The target was a TerB family tellurite resistance protein from Gammaproteobacteria.

Target sequence: MSNWFDQLKSIVNRHEPAADDNALARAGAVVLLEMAAADDRFEAKELDMVQKAIEGAFGLDGPELEELMAEARSLREQAVSLHDFTRSLRTGLDRDQRDALVGWLWKVALADGHLDRFEEQLLRRLADLLGVPHEEFIRRKHLAAERP

Starting binder sequence: SSPARRRAEREFILRSFERFSRRMERAMRRGDFRRQLRLIADNMRVYRRFRMPAAVQVLSGVYARVAARLAAQ

Here is the predicted structure of the unmutated complex.
């Protein structure tokens, strides 16, 4: 019997293109949750948008998404700052992916139909840390407002 | 790197493995070592392209063993 064949089959079947993306997806989830909690409350609409953002940006769904959300909530509660997470995202995502993530952050911030000054200031700081230029930051704001 | 692109990547890799499996099984039954080497090399290119070093390592070992059998004929 071909022991190597069973070994190869296992590697191929277990391959997840998001192996690096799971680490990045976790960092993205922490940042998205921080935006959702910017007014000291998690509302159902904001959490739903965070889940949609992770699905859209990182391609996770079902039980994998649920597990990642639980991990991200725990990490956020323990974190002293967002710096390590934003650094991971800046170095691990390409420019198009970072631009898209800012777009998702806007959708989370606008999920309940209101944008307060604290949320906008936090989002601007996050975009700066992600290396997204001001023009793109504003463009993504308009896109999110037009297509919630 | 959209979620749809990642799903398509996974499906392509799985289909490539399934095709390799069928062709390799036939080549092994026939004792066709030259075809086995070609099939292994082709499949390794897929795994290199998608950064799967564990799969490449497994097939590199198999390649060496089949090459030794061919040389011994």
């Amino acid at each position: 019997m071909s022991n190597w064949f069973d070994q190869l089959k296992s590697i191929v079947n277990r391959h997840e293109p998001a192996a690096d993306d799971n680490a990045l997806a976790r960092a993205g989830a922490v940042v998205l949750l921080e935006m959702a909690a910017a007014d000291d409350r998690f509302e159902a609409k904001e959490l739903d948008m965070v889940q949609k953002a992770i699905e859209g940006a990182f391609g996770l769904d079902g039980p994998e998404l649920e597990e990642l959300m639980a991990e991200a909530r725990s990490l956020r509660e323990q974190a002293v700052s967002l710096h390590d997470f934003t650094r991971s995202l800046r170095t691990g995502l390409d420019r198009d992916q970072r631009d898209a993530l800012v777009g998702w952050l806007w959708k989370v911030a606008l999920a309940d139909g209101h944008l307060d000054r604290f949320e906008e200031q936090l989002l601007r700081r996050l975009a700066d840390l992600l290396g997204v230029p001001h023009e793109e930051f504003i463009r993504r704001k308009h896109l999110a407002a037009e297509r919630p | 790197s959209s979620p749809a692109r990642r799903r398509a990547e996974r499906e392509f890799i799985l289909r490539s493995f399934e095709r390799f499996s069928r062709r390799m099984e036939r080549a092994m039954r026939r004792g066709d070592f030259r075809r086995q080497l070609r099939l292994i090399a082709d499949n390794m290119r897929v795994y290199r392209r998608f950064r799967m070093p564990a799969a490449v390592q497994v097939l590199s070992g198999v390649y060496a063993r089949v090459a030794a059998r061919l040389a011994a004929q």

Every structure and outcome here was a computed prediction, with nothing measured in a lab.

## Design 1

S1Y+L14H+M52N ranked lower than the starting binder, which remained the baseline. Binder L14, in helix 1, had rested against target V12, and the loop residue M52 against target V12 and H15, while S1 had no consistent partner. The variant could not be placed reliably on the target. Making two hydrophobic contacts polar plausibly left target V12 poorly covered.

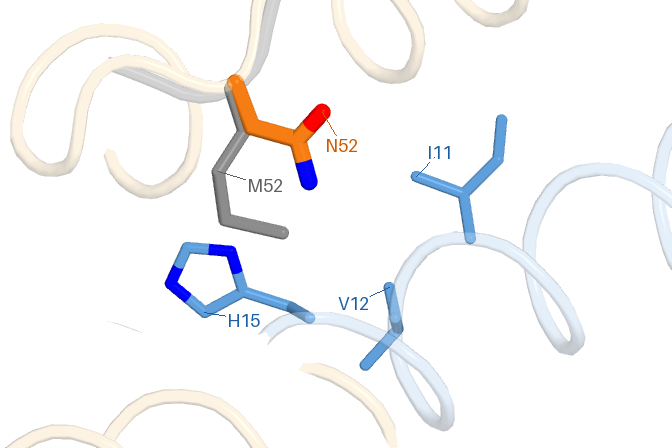
M52N, with the variant overlaid on the earlier pose, showing the old side chain in gray, the new one in orange and target I11, V12 and H15 in blue. Here and below, any dashes link polar atoms that lie close in one sampled model; the text counts only contacts that most of the models share.

## Design 2

L14T+M52S+V58A came out behind in the prediction and was dropped. It shortened the same two side chains around target V12, along with binder V58 in helix 3, which had met target W4 and Q7. No dependable pose emerged. The smaller residues probably offered too little nonpolar surface, though the cost could not be divided among them.

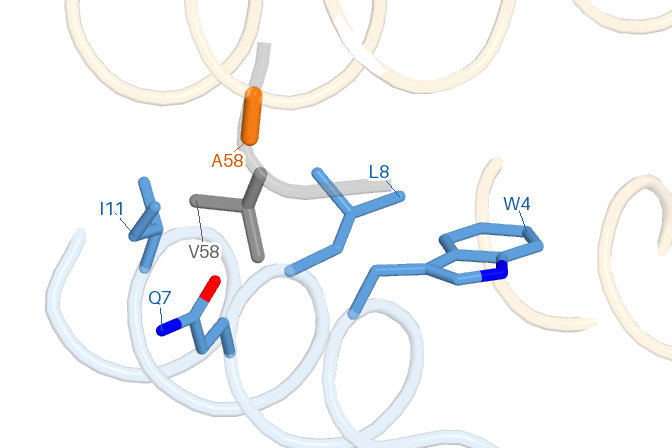
V58A beside target W4, Q7, L8 and I11.

## Design 3

The predicted effect of P3I+R10P was negative, so the baseline stood. In helix 1, binder P3 had made no lasting contact, but R10 had formed a salt bridge with target E16 and hydrogen bonds to the backbone of target N13 and H15. Proline can supply neither interaction and tends to break helices, which may explain why the variant's placement was uncertain.

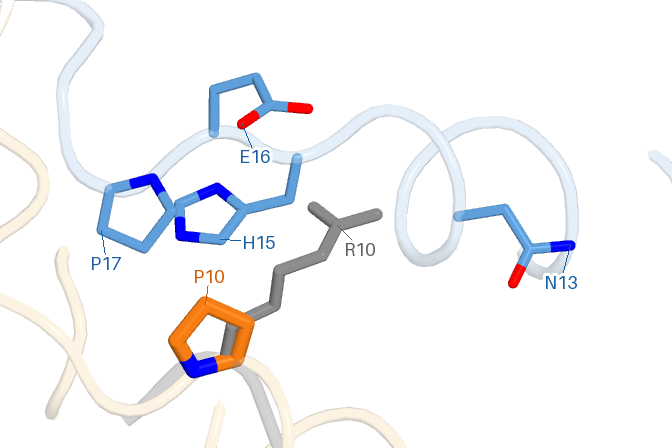
R10P near target N13, H15, E16 and P17, with the variant overlaid on the earlier pose.

## Design 4

R45A+V58L ranked about level with the baseline and was not kept. Binder position 45, in helix 2, had no regular partner before or after. The pose shifted, and L58 retained valine's contacts with target W4 and Q7 while also reaching target L8. A larger hydrophobic residue seemed tolerated there, but an extra contact did not guarantee a gain.

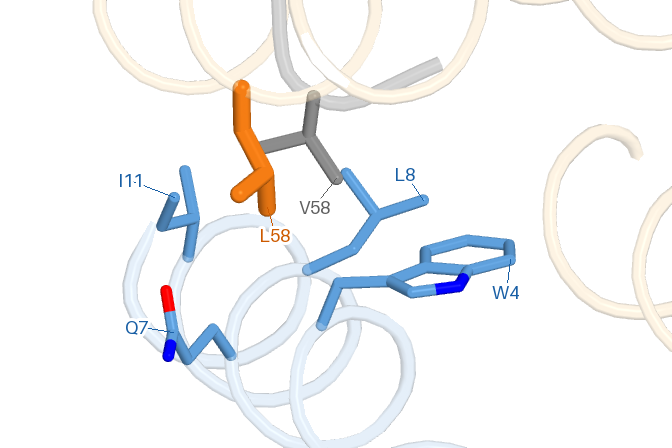
V58L among target W4, Q7, L8 and I11.

## Design 5

F17Y+R45A+R49N came out far ahead in the prediction and became the baseline. The binder shifted, bringing two previously unengaged helix 2 positions onto the target. A45 lay against target F85, while N49 hydrogen-bonded to target R26 and the A23 backbone and touched target L75 and F85. In helix 1, Y17 kept its contacts with target L8, K9 and V12 but lost target F5.

Removing two long, charged arginines may have let helix 2 approach this second surface. R45A had brought no gain alongside V58L, which suggested that it was not enough by itself.

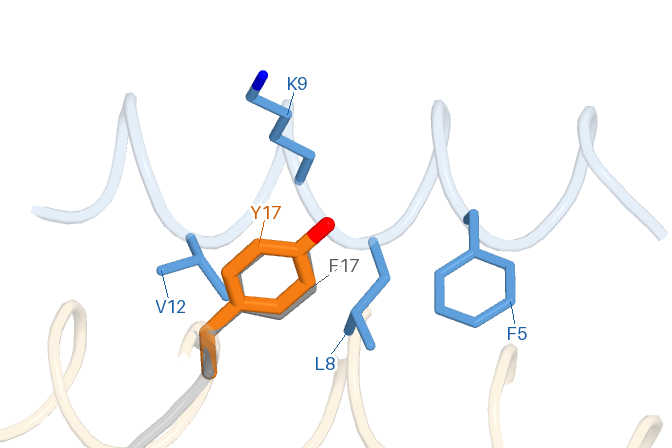
F17Y beside target F5, L8, K9 and V12, with the old binder overlaid on the new pose.

## Design 6

E25N+R51E ranked far lower than the new baseline and was discarded. Binder position 25, in helix 1, touched target F5 either way. The loop residue R51 had paired with target E71 despite lying against the positive target R26. E51 paired with R26 instead, but sat near the negative target D20. The charge reversal may have been a poor trade, even though a salt bridge formed.

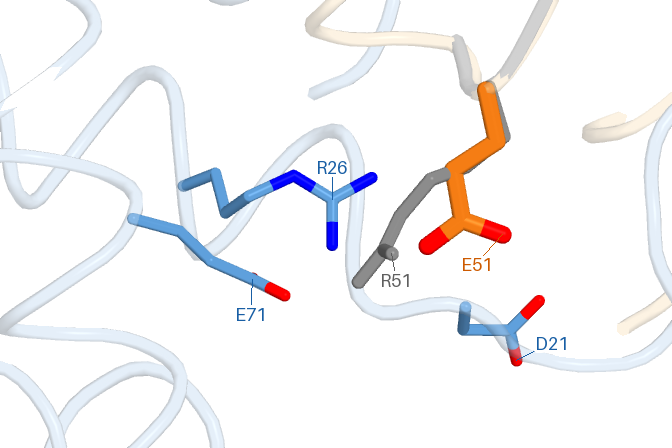
R51E with target D21, R26 and E71.

## Design 7

For L14F+R38Y, the predicted effect was strongly positive, and both edits joined the baseline. F14 stayed on target V12, giving up leucine's contact with target N13, and Y38 in helix 2 met target V80 as arginine had. Binder I13 and A41 also gained contacts with target V12 and V80, respectively. The aromatic rings may have improved packing around both valines, but neither edit was tested alone.

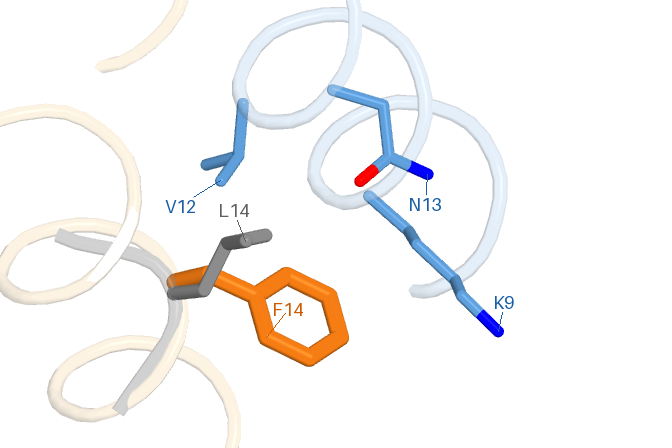
L14F near target K9, V12 and N13.

## Design 8

F14L+N49R+R51H fell far behind in the prediction and was not adopted. In a shifted pose, L14 only grazed target V12 and N13, and neither R49 nor H51 held a contact. Gone were the hydrogen bonds from N49 to target A23 and R26 and the salt bridges from R51 to target E67 and E71. Two edits reversed parts of earlier gains, consistent with F14 or N49 mattering, although R51H could also have contributed.

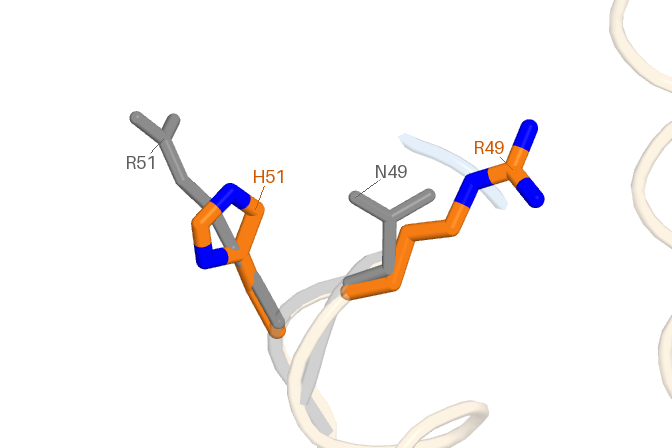
N49R+R51H, with the old binder overlaid on the new pose and no target residue near enough to draw.

## Design 9

R5I+F12D+R48T ranked much lower, leaving the baseline unchanged. In helix 1, position 5 lost only a marginal contact, while D12 hydrogen-bonded to target S88 but lacked phenylalanine's packing against target R87. In helix 2, T48 still touched target L75 but lost arginine's packing and hydrogen bond with target Q78. The shorter side chains apparently gave up more than the new hydrogen bonds repaid.

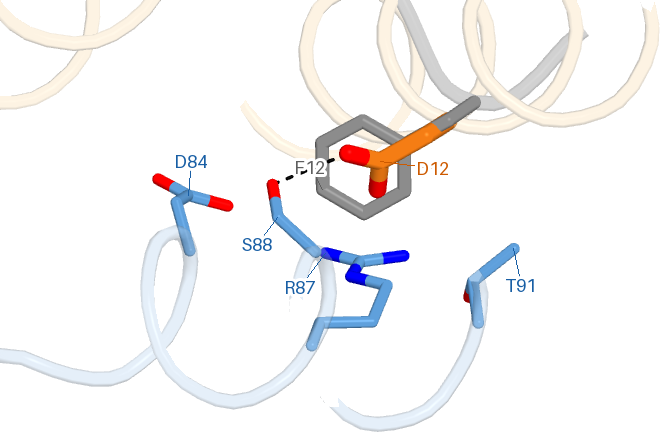
F12D beside target D84, R87, S88 and T91.

## Design 10

V58Q+L59F had a large negative predicted effect and was set aside. In helix 3, binder V58 had touched target Q7, and L59 had nestled against target W4 and L8. The variant had no trustworthy pose to inspect. Glutamine may have been too polar beside this hydrophobic patch, or phenylalanine too bulky for it.

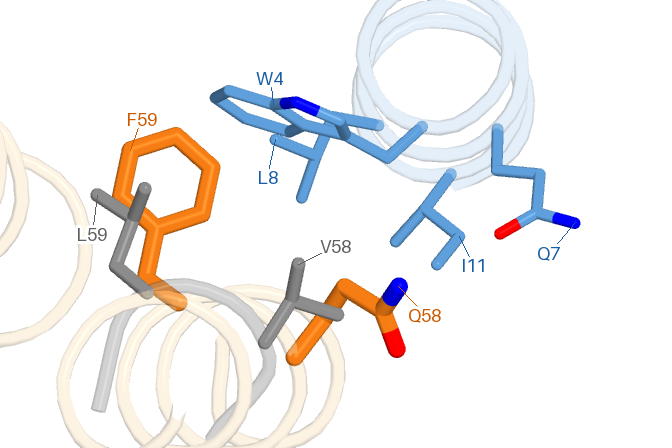
V58Q+L59F with target W4, Q7, L8 and I11.

## Design 11

S1W+E9H+I13W came out far behind in the prediction, and the baseline held. At the binder's N-terminus, W1 touched target P17 but lost the backbone hydrogen bond to target A19. In helix 1, H9 only brushed target P17, where glutamate had packed, and W13 reached target H15 as well as V12. Binder R6, R10 and F14 all lost packing contacts, suggesting that the bulky newcomers displaced their neighbours.

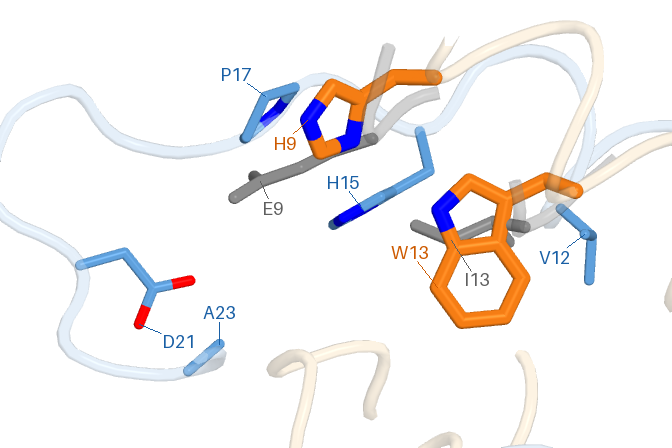
E9H+I13W near target V12, H15, P17, D21 and A23.

## Design 12

Y17H+S21V+E25K ranked lower and was not carried forward. These helix 1 positions kept their partners: target L8, K9 and V12 for H17, and target F5 for V21 and K25. The direct contacts therefore did not explain the result. Elsewhere, binder I13 left target V12 and binder L59 left target L8, perhaps reflecting a looser fit.

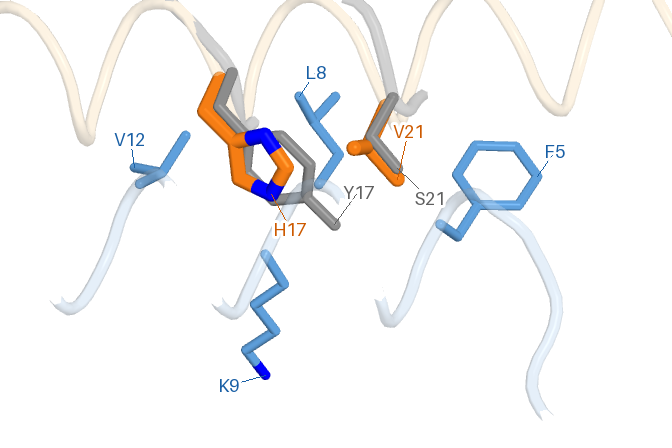
Y17H+S21V beside target F5, L8, K9 and V12.

## Design 13

The predicted effect of N49Y+F50M was strongly negative, and neither helix 2 edit was kept. Y49 spread over more of the target and hydrogen-bonded to target S88, but lost asparagine's bond to the target A23 backbone. M50 only skimmed that alanine, against which F50 had packed. A precise fit around target A23 may have mattered more than broad contact.

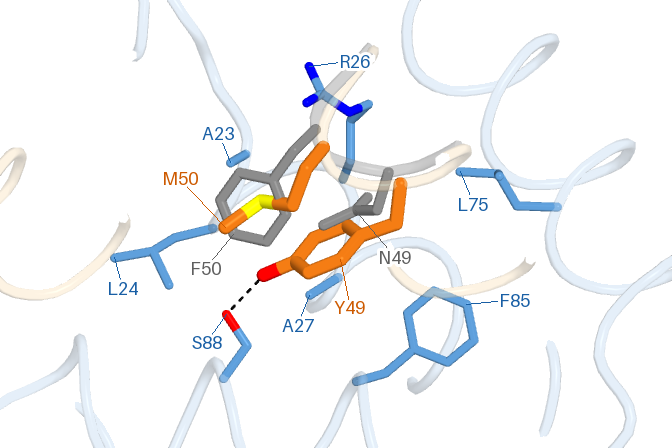
N49Y+F50M among target residues including A23, R26, L75, F85 and S88.

## Design 14

F20R+N49R+A55L ranked far below the baseline and was rejected. Binder F20, in helix 1, had covered target W4 and L8, while A55 in helix 3 had lightly touched target L8 and I11. No reliable placement was found. Putting a charge against a hydrophobic patch and removing the N49 side chain were both plausible causes, and leucine may have added crowding.

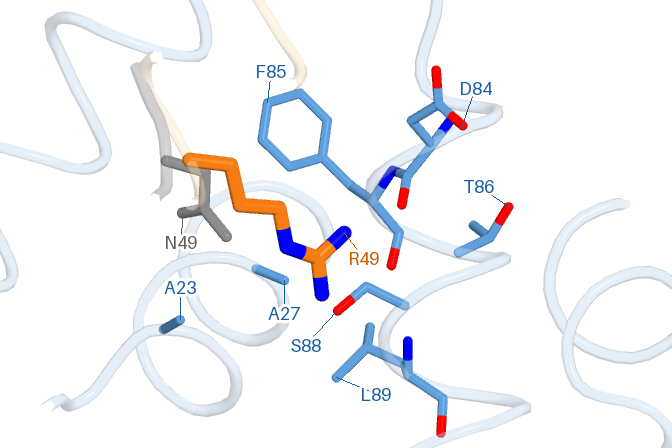
N49R near target A23, A27, D84, F85 and S88, with the variant overlaid on the earlier pose.

## Design 15

With F14D+D42V, the binder came out far behind in the prediction, so the baseline stayed. The pose moved, and D14 made only glancing contact with target V12 and N13. In helix 2, D42 had touched target V80 and hydrogen-bonded to target S81, whereas V42 merely grazed target V30 and E34. Any relief of repulsion between binder D42 and target D84 seemed outweighed by lost packing and hydrogen bonding.

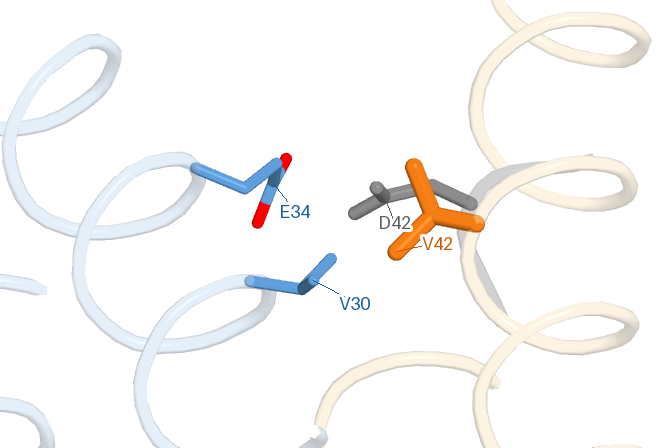
D42V near target V30 and E34, with the old binder overlaid on the new pose.

## Design 16

R5K+V46P+Y47L ranked much lower and was dropped. Binder position 5 had little contact to lose. P46 still touched target D84, but a proline could have strained helix 2. Its neighbour Y47 had reached target L8 and V12, whereas L47 found no stable partner, suggesting that hydrophobicity without the ring's reach was insufficient.

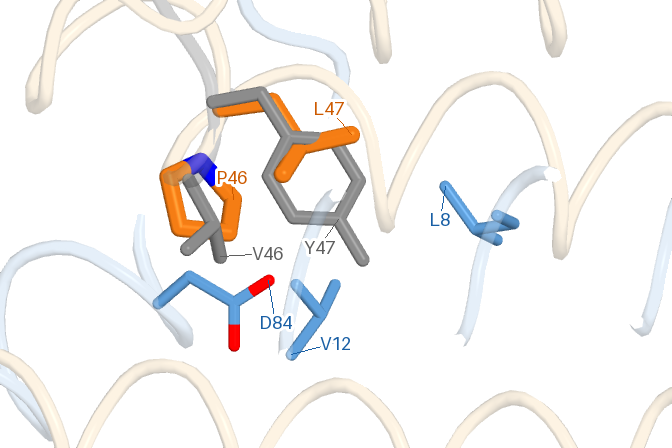
V46P+Y47L with target L8, V12 and D84.

## Design 17

E9M+R48Y+N49S had a strongly negative predicted effect and was not retained. M9 stayed on target P17 without glutamate's like-charge approach to target D21. Y48 preserved arginine's contacts and added target V80. S49, however, kept only its backbone hydrogen bond to target R26, losing target A23, L75 and F85. That made N49S the likeliest cause, though it was not isolated.

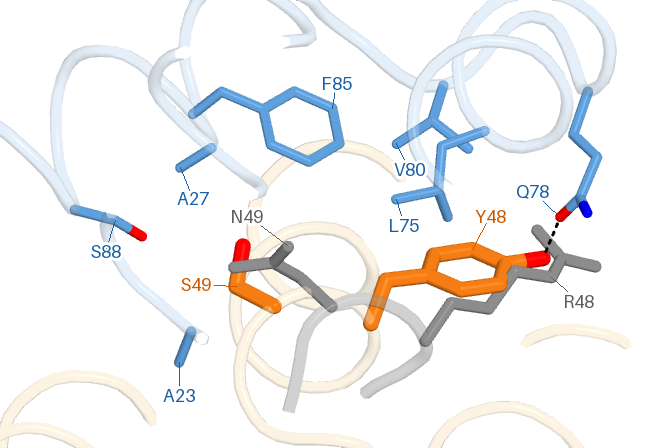
R48Y+N49S among target residues including A23, L75, Q78, V80 and F85.

## Design 18

M24F+M28E+M52T came out behind in the prediction, leaving the baseline in place. In helix 1, F24 preserved contact with target W4 and F5, but E28 lost methionine's contact with that phenylalanine. In the loop, T52 hydrogen-bonded to target H15 while letting go of target V12. Both polar replacements gave up nonpolar packing, a likely source of the decline.

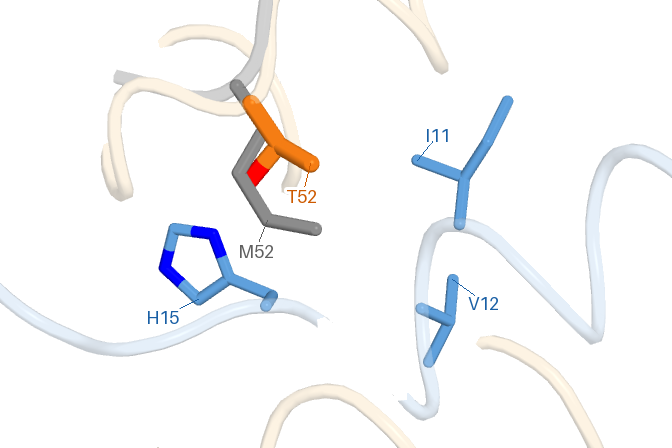
M52T beside target I11, V12 and H15.

## Design 19

A45E+Y47F ranked far lower and was discarded. Binder A45 had sat against target F85, and Y47 against target L8 and V12, but the variant's position was unresolved. Glutamate plausibly put too much bulk and charge against the target's aromatic ring. A role for the missing tyrosine hydroxyl could not be excluded.

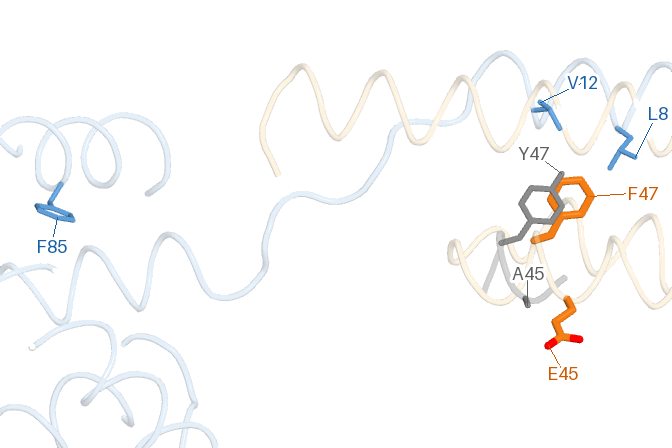
A45E+Y47F with target L8, V12 and F85.

## The final binder and what the predictions favored

The best overall was design 7, which carried L14F+F17Y+R38Y+R45A+R49N and ranked far higher than the start, with a confidently predicted interface.

Final sequence: SSPARRRAEREFIFRSYERFSRRMERAMRRGDFRRQLYLIADNMAVYRNFRMPAAVQVLSGVYARVAARLAAQ

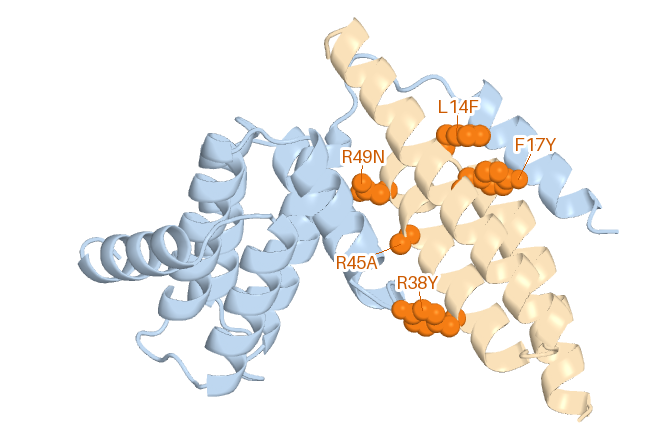
The whole final complex, with the target in pale blue, the binder in pale orange and side chains that differ from the start as orange spheres.

The predictions favored a binder that covered two target surfaces, although edits always came in groups and preferences at single positions remained inferences. The first surface was the hydrophobic face formed by target W4, F5, L8, I11 and V12. It suited aromatic side chains at binder positions 14, 17, 20 and 47, supported by the nonpolar M24, M28, M52 and L59, with valine or leucine nearby at 58.

The second surface, around target A23, R26 and L75 to S88, favored a closer match of size and polarity. On the binder, that meant a small alanine at 45 against target F85, and asparagine at 49, able to pack while hydrogen-bonding to the target backbone. Rings at binder positions 12, 38 and 50 supplied surrounding packing. Binder D42 and R48 hydrogen-bonded to target S81 and Q78, respectively, and the positive R51 paired with target E67 and E71.

The predictions disfavored designs that put charged or small polar residues on the hydrophobic contacts, placed proline within a helix, replaced binder N49 or removed the positive charge at 51. Extra bulk or a new hydrogen bond generally did not pay when established contacts were lost in exchange.